# Side-chain replacements in a minibinder against a TcpQ domain-containing protein

The target was a TcpQ domain-containing protein from Gammaproteobacteria.

Target sequence: MPQVWTAEVGSTLRDSVEEWAKKARWRVIWAQEDLNYPIKAPLHFEGSFQEAIEQLFPLYDNAPRSFVVNGSEGSQSVLYVAERKKK

Starting binder sequence: MSKEEELKEAIKKLEKILKNVPALKPYKKYYNKFLKLIYKDSKKAKKKAFKYLKKFLNKVKELGLPNNHEDYIKKRVIAFVGGEEDVEELIN

A model of the two together, with the target as the first chain:
């Protein structure tokens, strides 16, 4: 059965991602400490942790500051979250 | 990218929003009515489709999502529906 991942009003994007990662035994590198958004409406995702991340971040594609997100699975699973740079 | 392909991408974005934002579930009926009408070969049907889309997107806006999905989606739907003369009428 697919897992369910939620983000709640009153939390933040970063807090939600870090909470999910802890449950999935992933580590998170959040490269820009000042890049975060409050959760303004409850969000709901189904699937693996990776699938939830892949559904979550596109909701922020048109935000003023957006994200580059990369995951690496291996002996240690690491999620890297940084600001998308304009070129 | 063709206007139809751009509309398809906009619809994919609408479906993701509807899937991932449970507070929008009661308003799925507006989205469904939009889908039923947007592909009909009638200017009147397309205009009605756009009115239902606006009702749905107003609820998306009220929820305070951090992304300006409304502008992205409206532009693609307007481009699909017709010429720029008709676009001003639909926007208002």
């Amino acid at each position: 059965m697919p897992q369910v991942w939620t983000a709640e009003v009153g939390s933040t994007l970063r807090d939600s991602v870090e909470e999910w990662a802890k449950k999935a035994r992933w580590r998170v590198i959040w490269a820009q400490e000042d890049l975060n958004y409050p959760i303004k409406a409850p969000l709901h995702f189904e699937g693996s942790f990776q699938e939830a991340i892949e559904q979550l971040f596109p909701l922020y594609d048109n935000a003023p500051r957006s994200f580059v997100v990369n995951g690496s699975e291996g002996s240690q699973s690491v999620l890297y979250v940084a600001e998308r740079k304009k070129k | 990218m063709s206007k139809e392909e751009e509309l398809k991408e906009a619809i994919k974005k609408l479906e993701k929003i509807l899937k991932n934002v449970p507070a929008l579930k009661p308003y799925k009926k507006y989205y469904n009515k939009f889908l039923k009408l947007i592909y009909k070969d009638s200017k009147k049907a397309k205009k009605k489709a756009f009115k239902y889309l606006k009702k749905f997107l107003n609820k998306v806006k009220e929820l305070g999502l951090p992304n300006n999905h409304e502008d992205y989606i409206k532009k693609r739907v307007i481009a699909f529906v017709g010429g720029e003369e008709d676009v001003e009428e639909l926007i208002n």

Every structure and effect reported here was predicted by computer, not measured.

## Step 1: Pro66Leu

For the Pro66Leu variant, predicted binding stayed about level with that of the starting design, which served as the baseline. In a binder loop, Pro66 had rested against target Tyr60, whereas leucine found no lasting partner. New contacts from binder Lys13 and Tyr72 to target Asn62 may have compensated. The replacement was not kept.

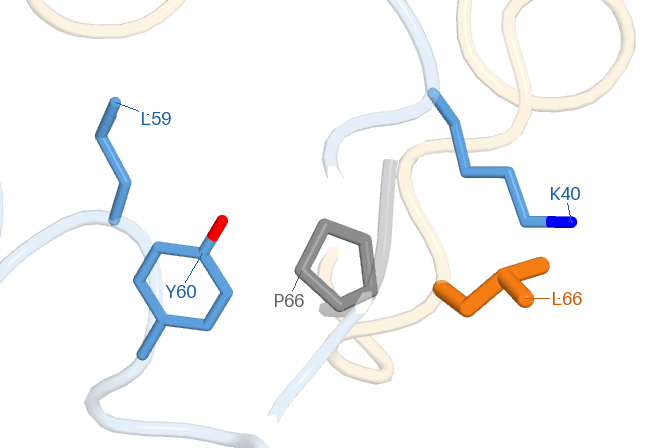
Pro66Leu, with the old side chain in gray, the new one in orange, and target Lys40, Leu59 and Tyr60 in blue. The close-ups each come from a single predicted structure, whose polar contacts are dashed; some don't hold up in repeat predictions, and the text doesn't count them.

## Step 2: Pro22Val

Set against the baseline, the Pro22Val variant was predicted to bind more weakly. Pro22 began the binder's second helix and lay against target Leu43 and His44, on a strand. With valine, the binder could not be placed reliably. Valine is also small and nonpolar, so the result suggested that the proline ring itself mattered, and proline stayed.

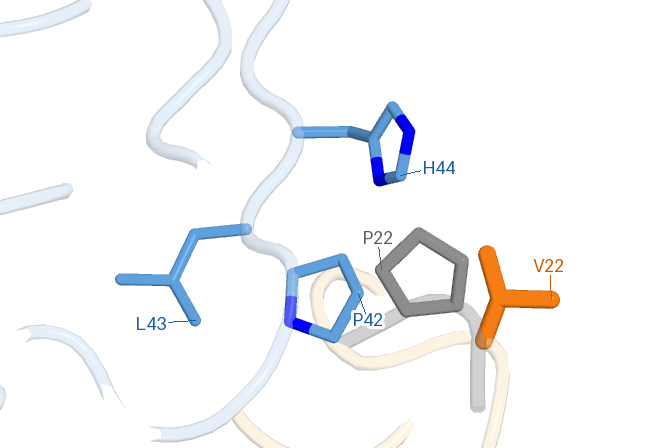
Pro22Val beside target Pro42, Leu43 and His44.

## Step 3: Pro22Asn

The computed outcome for Pro22Asn, relative to the baseline, was a large loss. No dependable model of the complex emerged, and the variant was discarded. A flexible polar amide was presumably a poor substitute for the rigid, nonpolar ring that had met target Leu43 and His44.

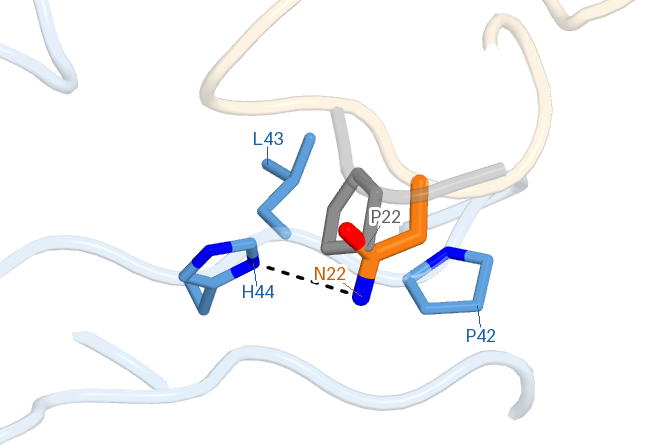
Pro22Asn with target Pro42, Leu43 and His44.

## Step 4: Arg76Phe

Arg76Phe was predicted to roughly preserve affinity. At this position in the binder's fourth helix, neither side chain made steady contact with the target, which probably explained why exchanging a charge for an aromatic ring mattered so little. Binder Val21 gained contact with target Leu43, and binder Pro66 with target Ala63, without evident benefit. Arginine was retained.

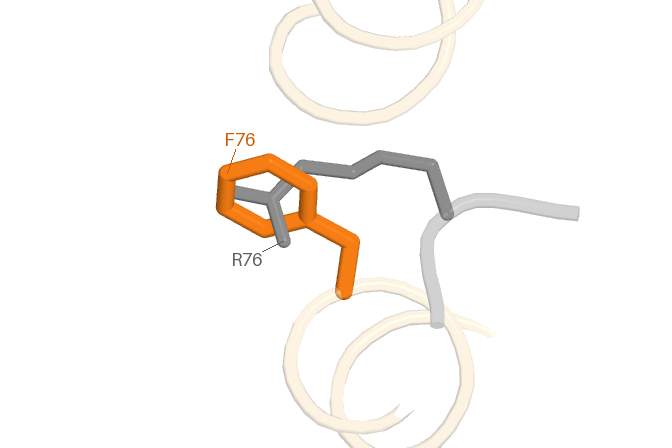
Arg76Phe, with no target residue near enough to be drawn.

## Step 5: Val21Ser

Val21Ser reduced modelled engagement of the target and was set aside. Val21, in the loop between the binder's first two helices, had only grazed target Pro42 and Leu43, yet the serine variant had no convincing bound arrangement. Such light contact hardly explained the loss. The branched valine may have helped to position its binder neighbors, Asn20 and Pro22.

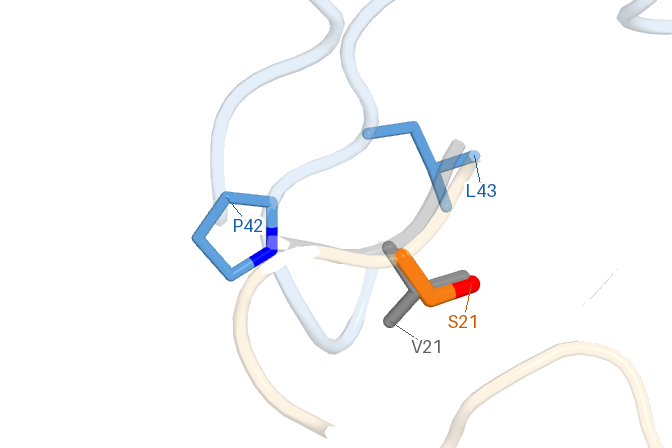
Val21Ser near target Pro42 and Leu43.

## Step 6: Lys19Leu

With Lys19Leu, the binder was expected to be about on par with the baseline. Lys19, in the binder's first helix, merely brushed target His44 and Gln55, and leucine did the same. The positive charge therefore seemed dispensable, while a nonpolar side chain found nothing more to pack against. The baseline was unchanged.

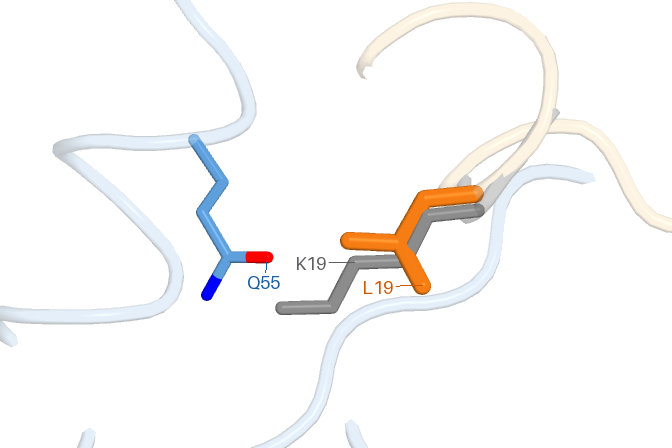
Lys19Leu near target Gln55.

## Step 7: Lys19Tyr

For the Lys19Tyr variant, predicted binding remained much the same. In place of lysine's glancing contacts with target His44 and Gln55, tyrosine formed a hydrogen bond to target Glu46. Polar groups give up bonds to water when they pair, which may be why the new bond brought no net gain. Tyrosine was not adopted.

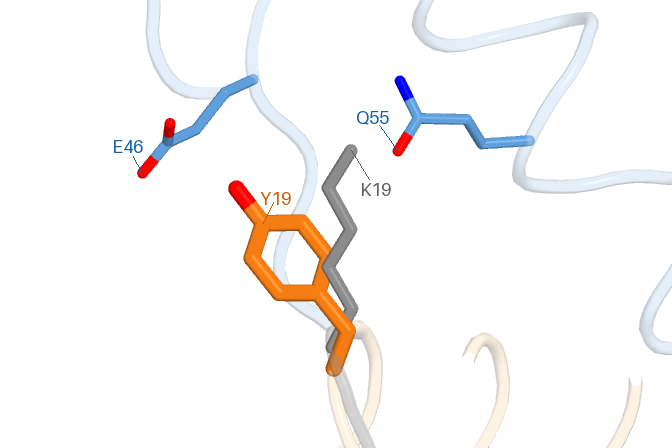
Lys19Tyr with target Glu46 and Gln55.

## Step 8: Pro22His

Compared with the baseline, the Pro22His variant was predicted to bind far more weakly. Proline had fitted against target Leu43 and His44, but with histidine the binder's placement became uncertain. Histidine's larger, polar ring does not restrain the backbone as proline's does, so both fit and local shape may have suffered. The variant was dropped.

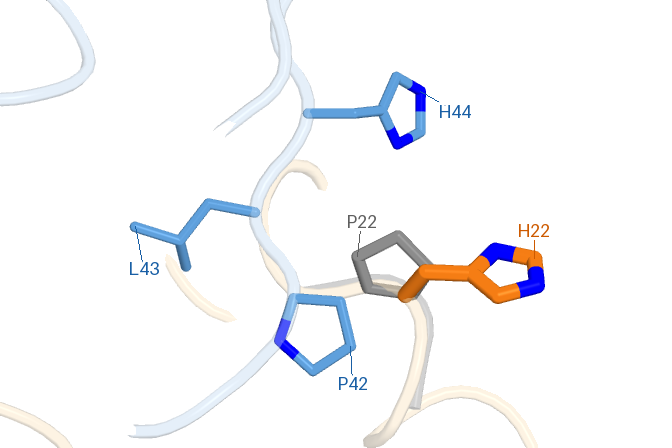
Pro22His alongside target Pro42, Leu43 and His44.

## Step 9: Asn20Lys

The predicted outcome for Asn20Lys was a large loss against the baseline. Asn20, at the end of the binder's first helix, had hydrogen-bonded to the backbone of target His44 through both its own backbone and its side chain. It had also leaned on target Phe45 and hydrogen-bonded to target Gln55.

The lysine variant gave no trustworthy complex. Asparagine's short amide can both donate and accept hydrogen bonds, whereas lysine's long, charged side chain can only donate, and probably could not reproduce this network. Asparagine stayed.

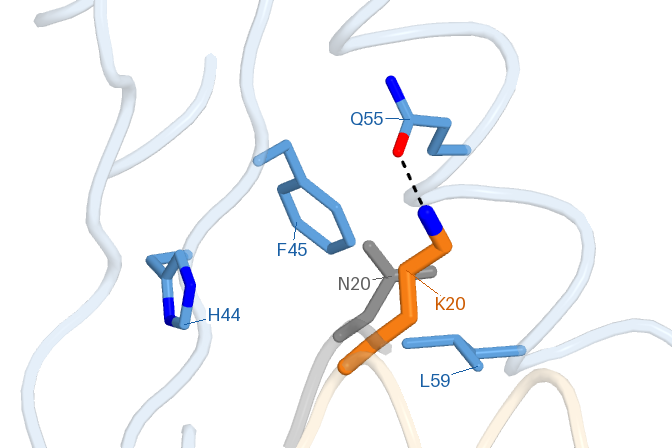
Asn20Lys among target His44, Phe45, Gln55 and Leu59.

## Step 10: Asn67Gly

Asn67Gly was predicted to enhance affinity greatly. In a binder loop, Asn67 had hydrogen-bonded to the backbone of target Leu59 and pressed against target Asn62. Glycine only skimmed target Leu59, Asn62 and Ala63, so its own contacts did not explain the gain.

Glycine takes up little room and allows backbone angles that other residues disfavor. It may thus have let the loop settle more comfortably against the target, at the cost of a hydrogen bond. The Asn67Gly variant became the baseline.

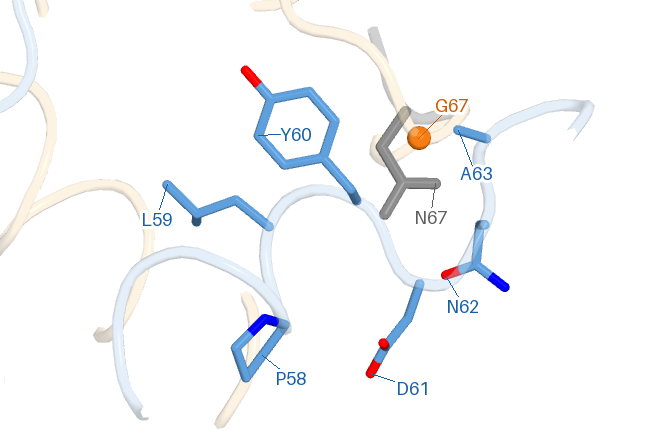
Asn67Gly beside the target segment from Pro58 to Ala63, including Leu59 and Asn62.

## Step 11: Lys19His

Lys19His lowered computed target engagement relative to the new baseline and was not kept. Histidine, like lysine, scarcely reached target His44 and Gln55, so the contacts offered no explanation. Leucine and tyrosine had been tolerated here, but before Gly67 was introduced, so the difference could have reflected either the side chain or the changed baseline.

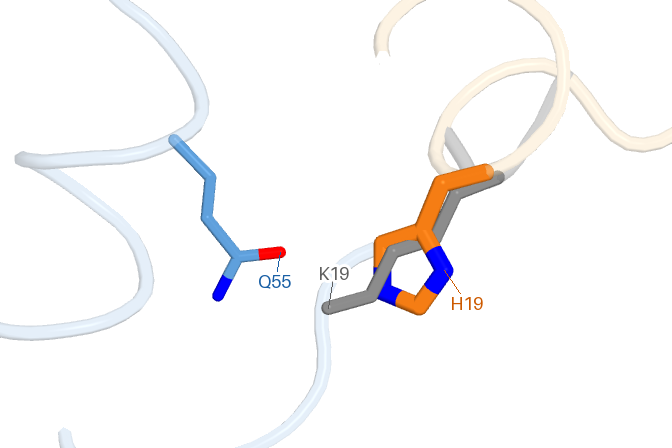
Lys19His near target Gln55.

## Step 12: Pro66Ser

With Pro66Ser, the binder was expected to hold the target more loosely than the baseline did. Serine kept proline's contact with target Tyr60 and also touched target Tyr37, so no partner was lost. A small polar side chain may have suited these aromatic rings less well than a nonpolar one, or left the loop too mobile beside Gly67. Leucine's neutral result on the starting design cautioned against calling proline essential, but proline was retained.

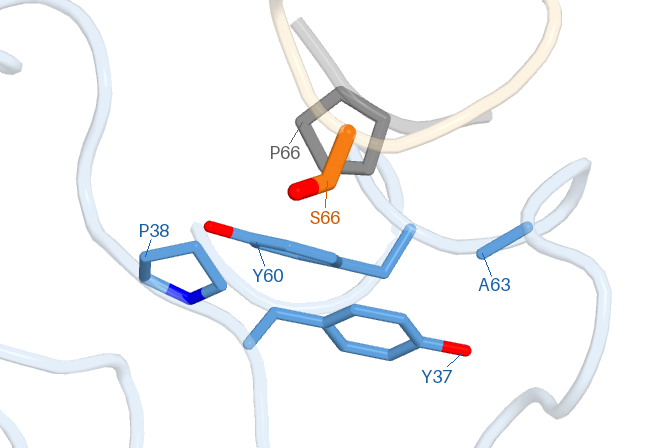
Pro66Ser with target Tyr37, Pro38, Tyr60 and Ala63.

## Step 13: Asn68Ser

For the Asn68Ser variant, predicted binding deteriorated. Asn68, in the same binder loop, had made only marginal contact with target Asn62, whereas serine hydrogen-bonded to that residue's backbone. The contacts left the loss unexplained, but as with Lys19Tyr, a new hydrogen bond did not make a better design. The baseline stood.

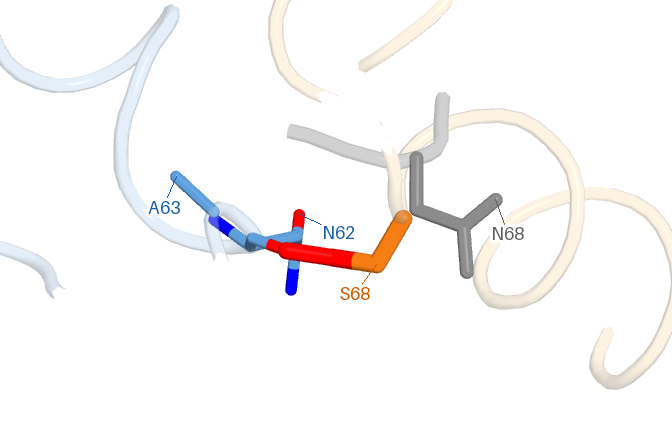
Asn68Ser next to target Asn62 and Ala63.

## Step 14: Pro22Leu

Against the baseline, the Pro22Leu variant was computed to bind much more weakly and was rejected. Proline's packing against target Leu43 and His44 gave way to a complex too uncertain to interpret. As with valine, nonpolar character alone appeared insufficient without the compact shape or backbone restraint of proline.

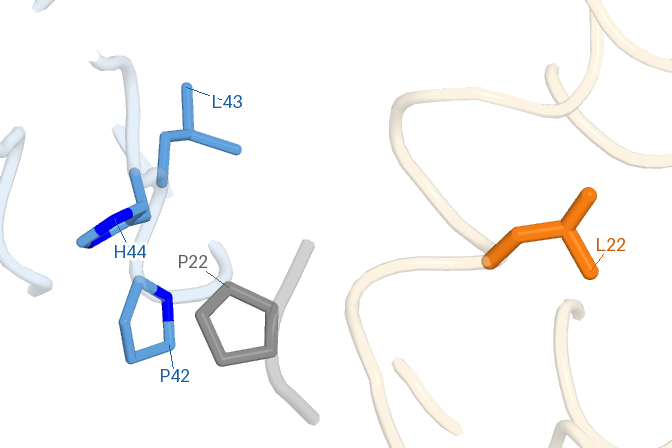
Pro22Leu laid onto the earlier design's pose, with target Pro42, Leu43 and His44.

## Step 15: Leu63Tyr

The modelled outcome for Leu63Tyr, relative to the baseline, was a loss. From the binder's third helix, both leucine and tyrosine rested on target Ala41. Elsewhere, binder Lys13 gained a hydrogen bond to target Asn62, and binder Pro66 gained contact with target Tyr37 and Ala63, but binder Pro22 lost its packing against target Leu43. The bulky ring may have shifted the binder at the expense of that sensitive contact. Tyrosine was not carried forward.

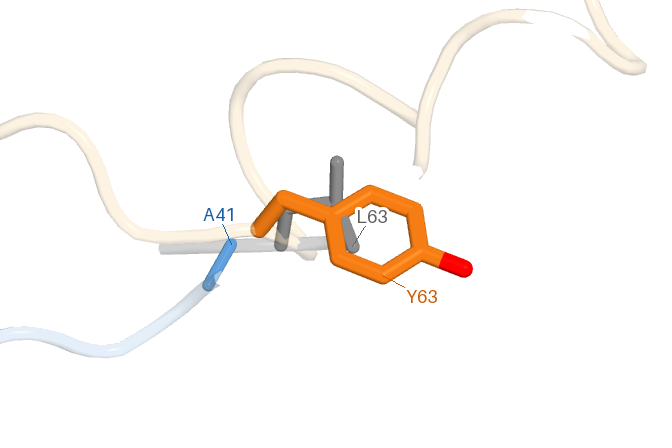
Leu63Tyr beside target Ala41.

## Step 16: Leu63Val

Leu63Val was predicted to enhance affinity. Valine kept leucine's contact with target Ala41, and the differences appeared elsewhere. Binder Leu65 now nestled against target Leu59 and Tyr60, and binder Lys13 hydrogen-bonded to target Asn62, while binder His69 gave up its packing against target Leu59 and its hydrogen bond to that residue's backbone.

The shorter side chain plausibly allowed a seating that brought Leu65 onto this hydrophobic patch. The Lys13 bond had also appeared with tyrosine, so it did not guarantee a gain. Val63 joined Gly67 in the baseline.

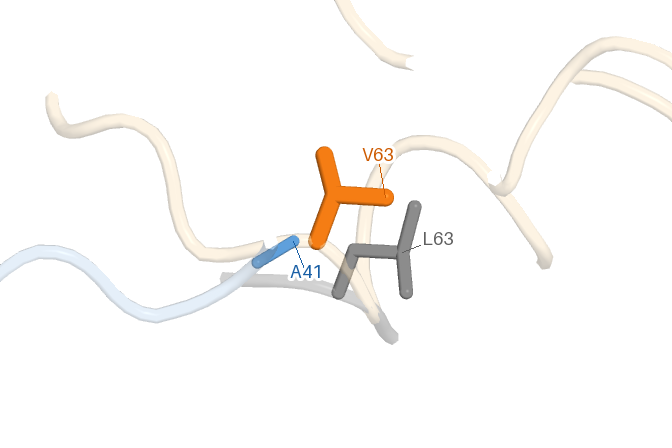
Leu63Val beside target Ala41.

## Step 17: Pro22Leu in the presence of Val63

On the updated baseline, Pro22Leu reduced predicted target engagement, though less severely than before. This time the complex could be interpreted: leucine kept proline's contact with target His44 but lost the one with target Leu43. The larger side chain thus reached less of the strand, suggesting that shape mattered more than nonpolar bulk. Proline remained.

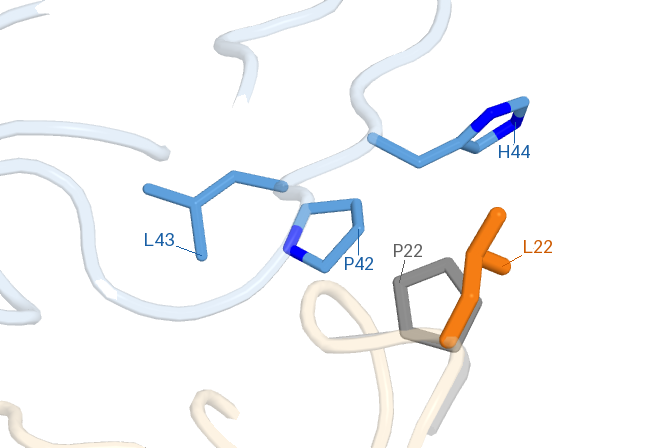
Pro22Leu with target Pro42, Leu43 and His44.

## Step 18: Pro22Asp

With Pro22Asp, binding was expected to be looser than in the baseline. Aspartate touched target His44 and hydrogen-bonded to it, but lacked proline's contact with target Leu43. A charged carboxylate is a poor partner for a leucine side chain, and the new bond apparently did not make up for the missing ring. The replacement was discarded.

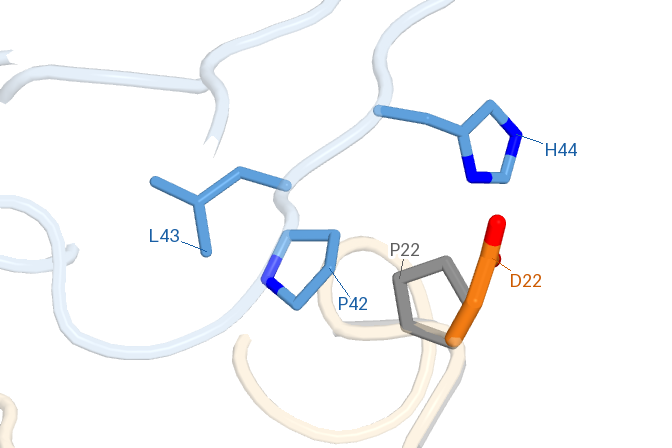
Pro22Asp near target Pro42, Leu43 and His44.

## Step 19: Lys16Phe

For the Lys16Phe variant, predicted binding deteriorated sharply. Lys16, in the binder's first helix, had only brushed target Pro58 and Leu59, while phenylalanine packed against both and against target Gln55. However, binder Leu65 left target Leu59 and Tyr60, binder Lys13 lost its bond to target Asn62, and binder His69 resumed its contacts with target Leu59.

These changes reversed the rearrangement seen with Leu63Val. The aromatic ring may have competed with Leu65 for the same patch, gaining local contact at the cost of the wider fit. Lysine was retained.

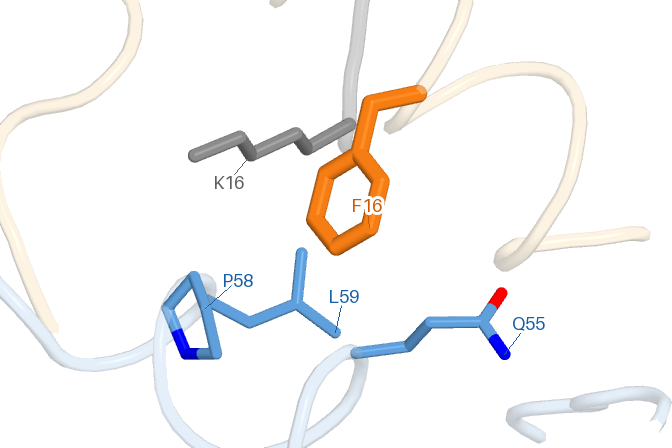
Lys16Phe with target Gln55, Pro58 and Leu59.

## The design with Leu63Val and Asn67Gly

The best design carried Leu63Val and Asn67Gly. It was predicted to bind far better than the starting design, and its interface was modelled with confidence.

Final binder sequence: MSKEEELKEAIKKLEKILKNVPALKPYKKYYNKFLKLIYKDSKKAKKKAFKYLKKFLNKVKEVGLPGNHEDYIKKRVIAFVGGEEDVEELIN

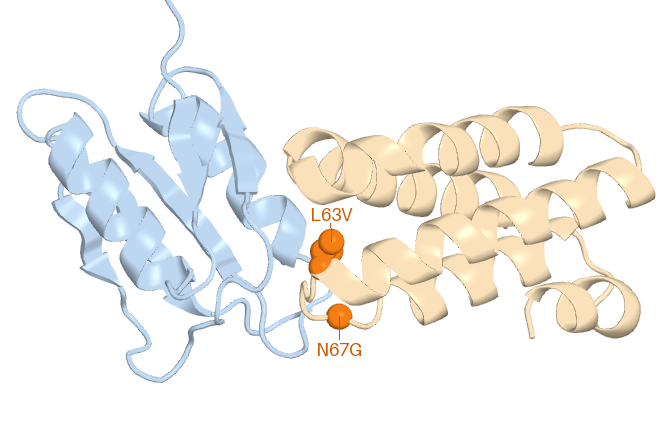
The whole final complex, with the target in pale blue, the binder in pale orange, and the replacements Leu63Val and Asn67Gly as orange spheres.

## What this target wants from a binder

Along the target strand from Leu43 to Phe45, the predictions favored a precise fit from two binder residues. Asn20 supplied a short amide and hydrogen-bonded to the backbone of target His44 and to target Gln55, while Pro22 set a compact, rigid ring against target Leu43 and His44. Every replacement tried at these positions lowered predicted binding, as did serine in place of the intervening Val21.

Around target Ala41 and the stretch from Leu59 to Ala63, the predictions favored small binder residues, valine at 63 and glycine at 67, probably because they let their neighbors fit. In that arrangement, binder Leu65 gave nonpolar contact to target Leu59 and Tyr60, and binder Pro66 to target Tyr37, Tyr60 and Ala63. The polar binder residues Lys13 and His69 met target Asn62.

The predictions disfavored the bulky aromatic residues tried at binder positions 16 and 63, and serine at 66 or 68, while nothing tried at 19 or 76 helped. Added hydrogen bonds and extra local packing were poor guides on their own. The favored design preserved the fit of Asn20 and Pro22 and carried less bulk in and beside the binder loop that met the target.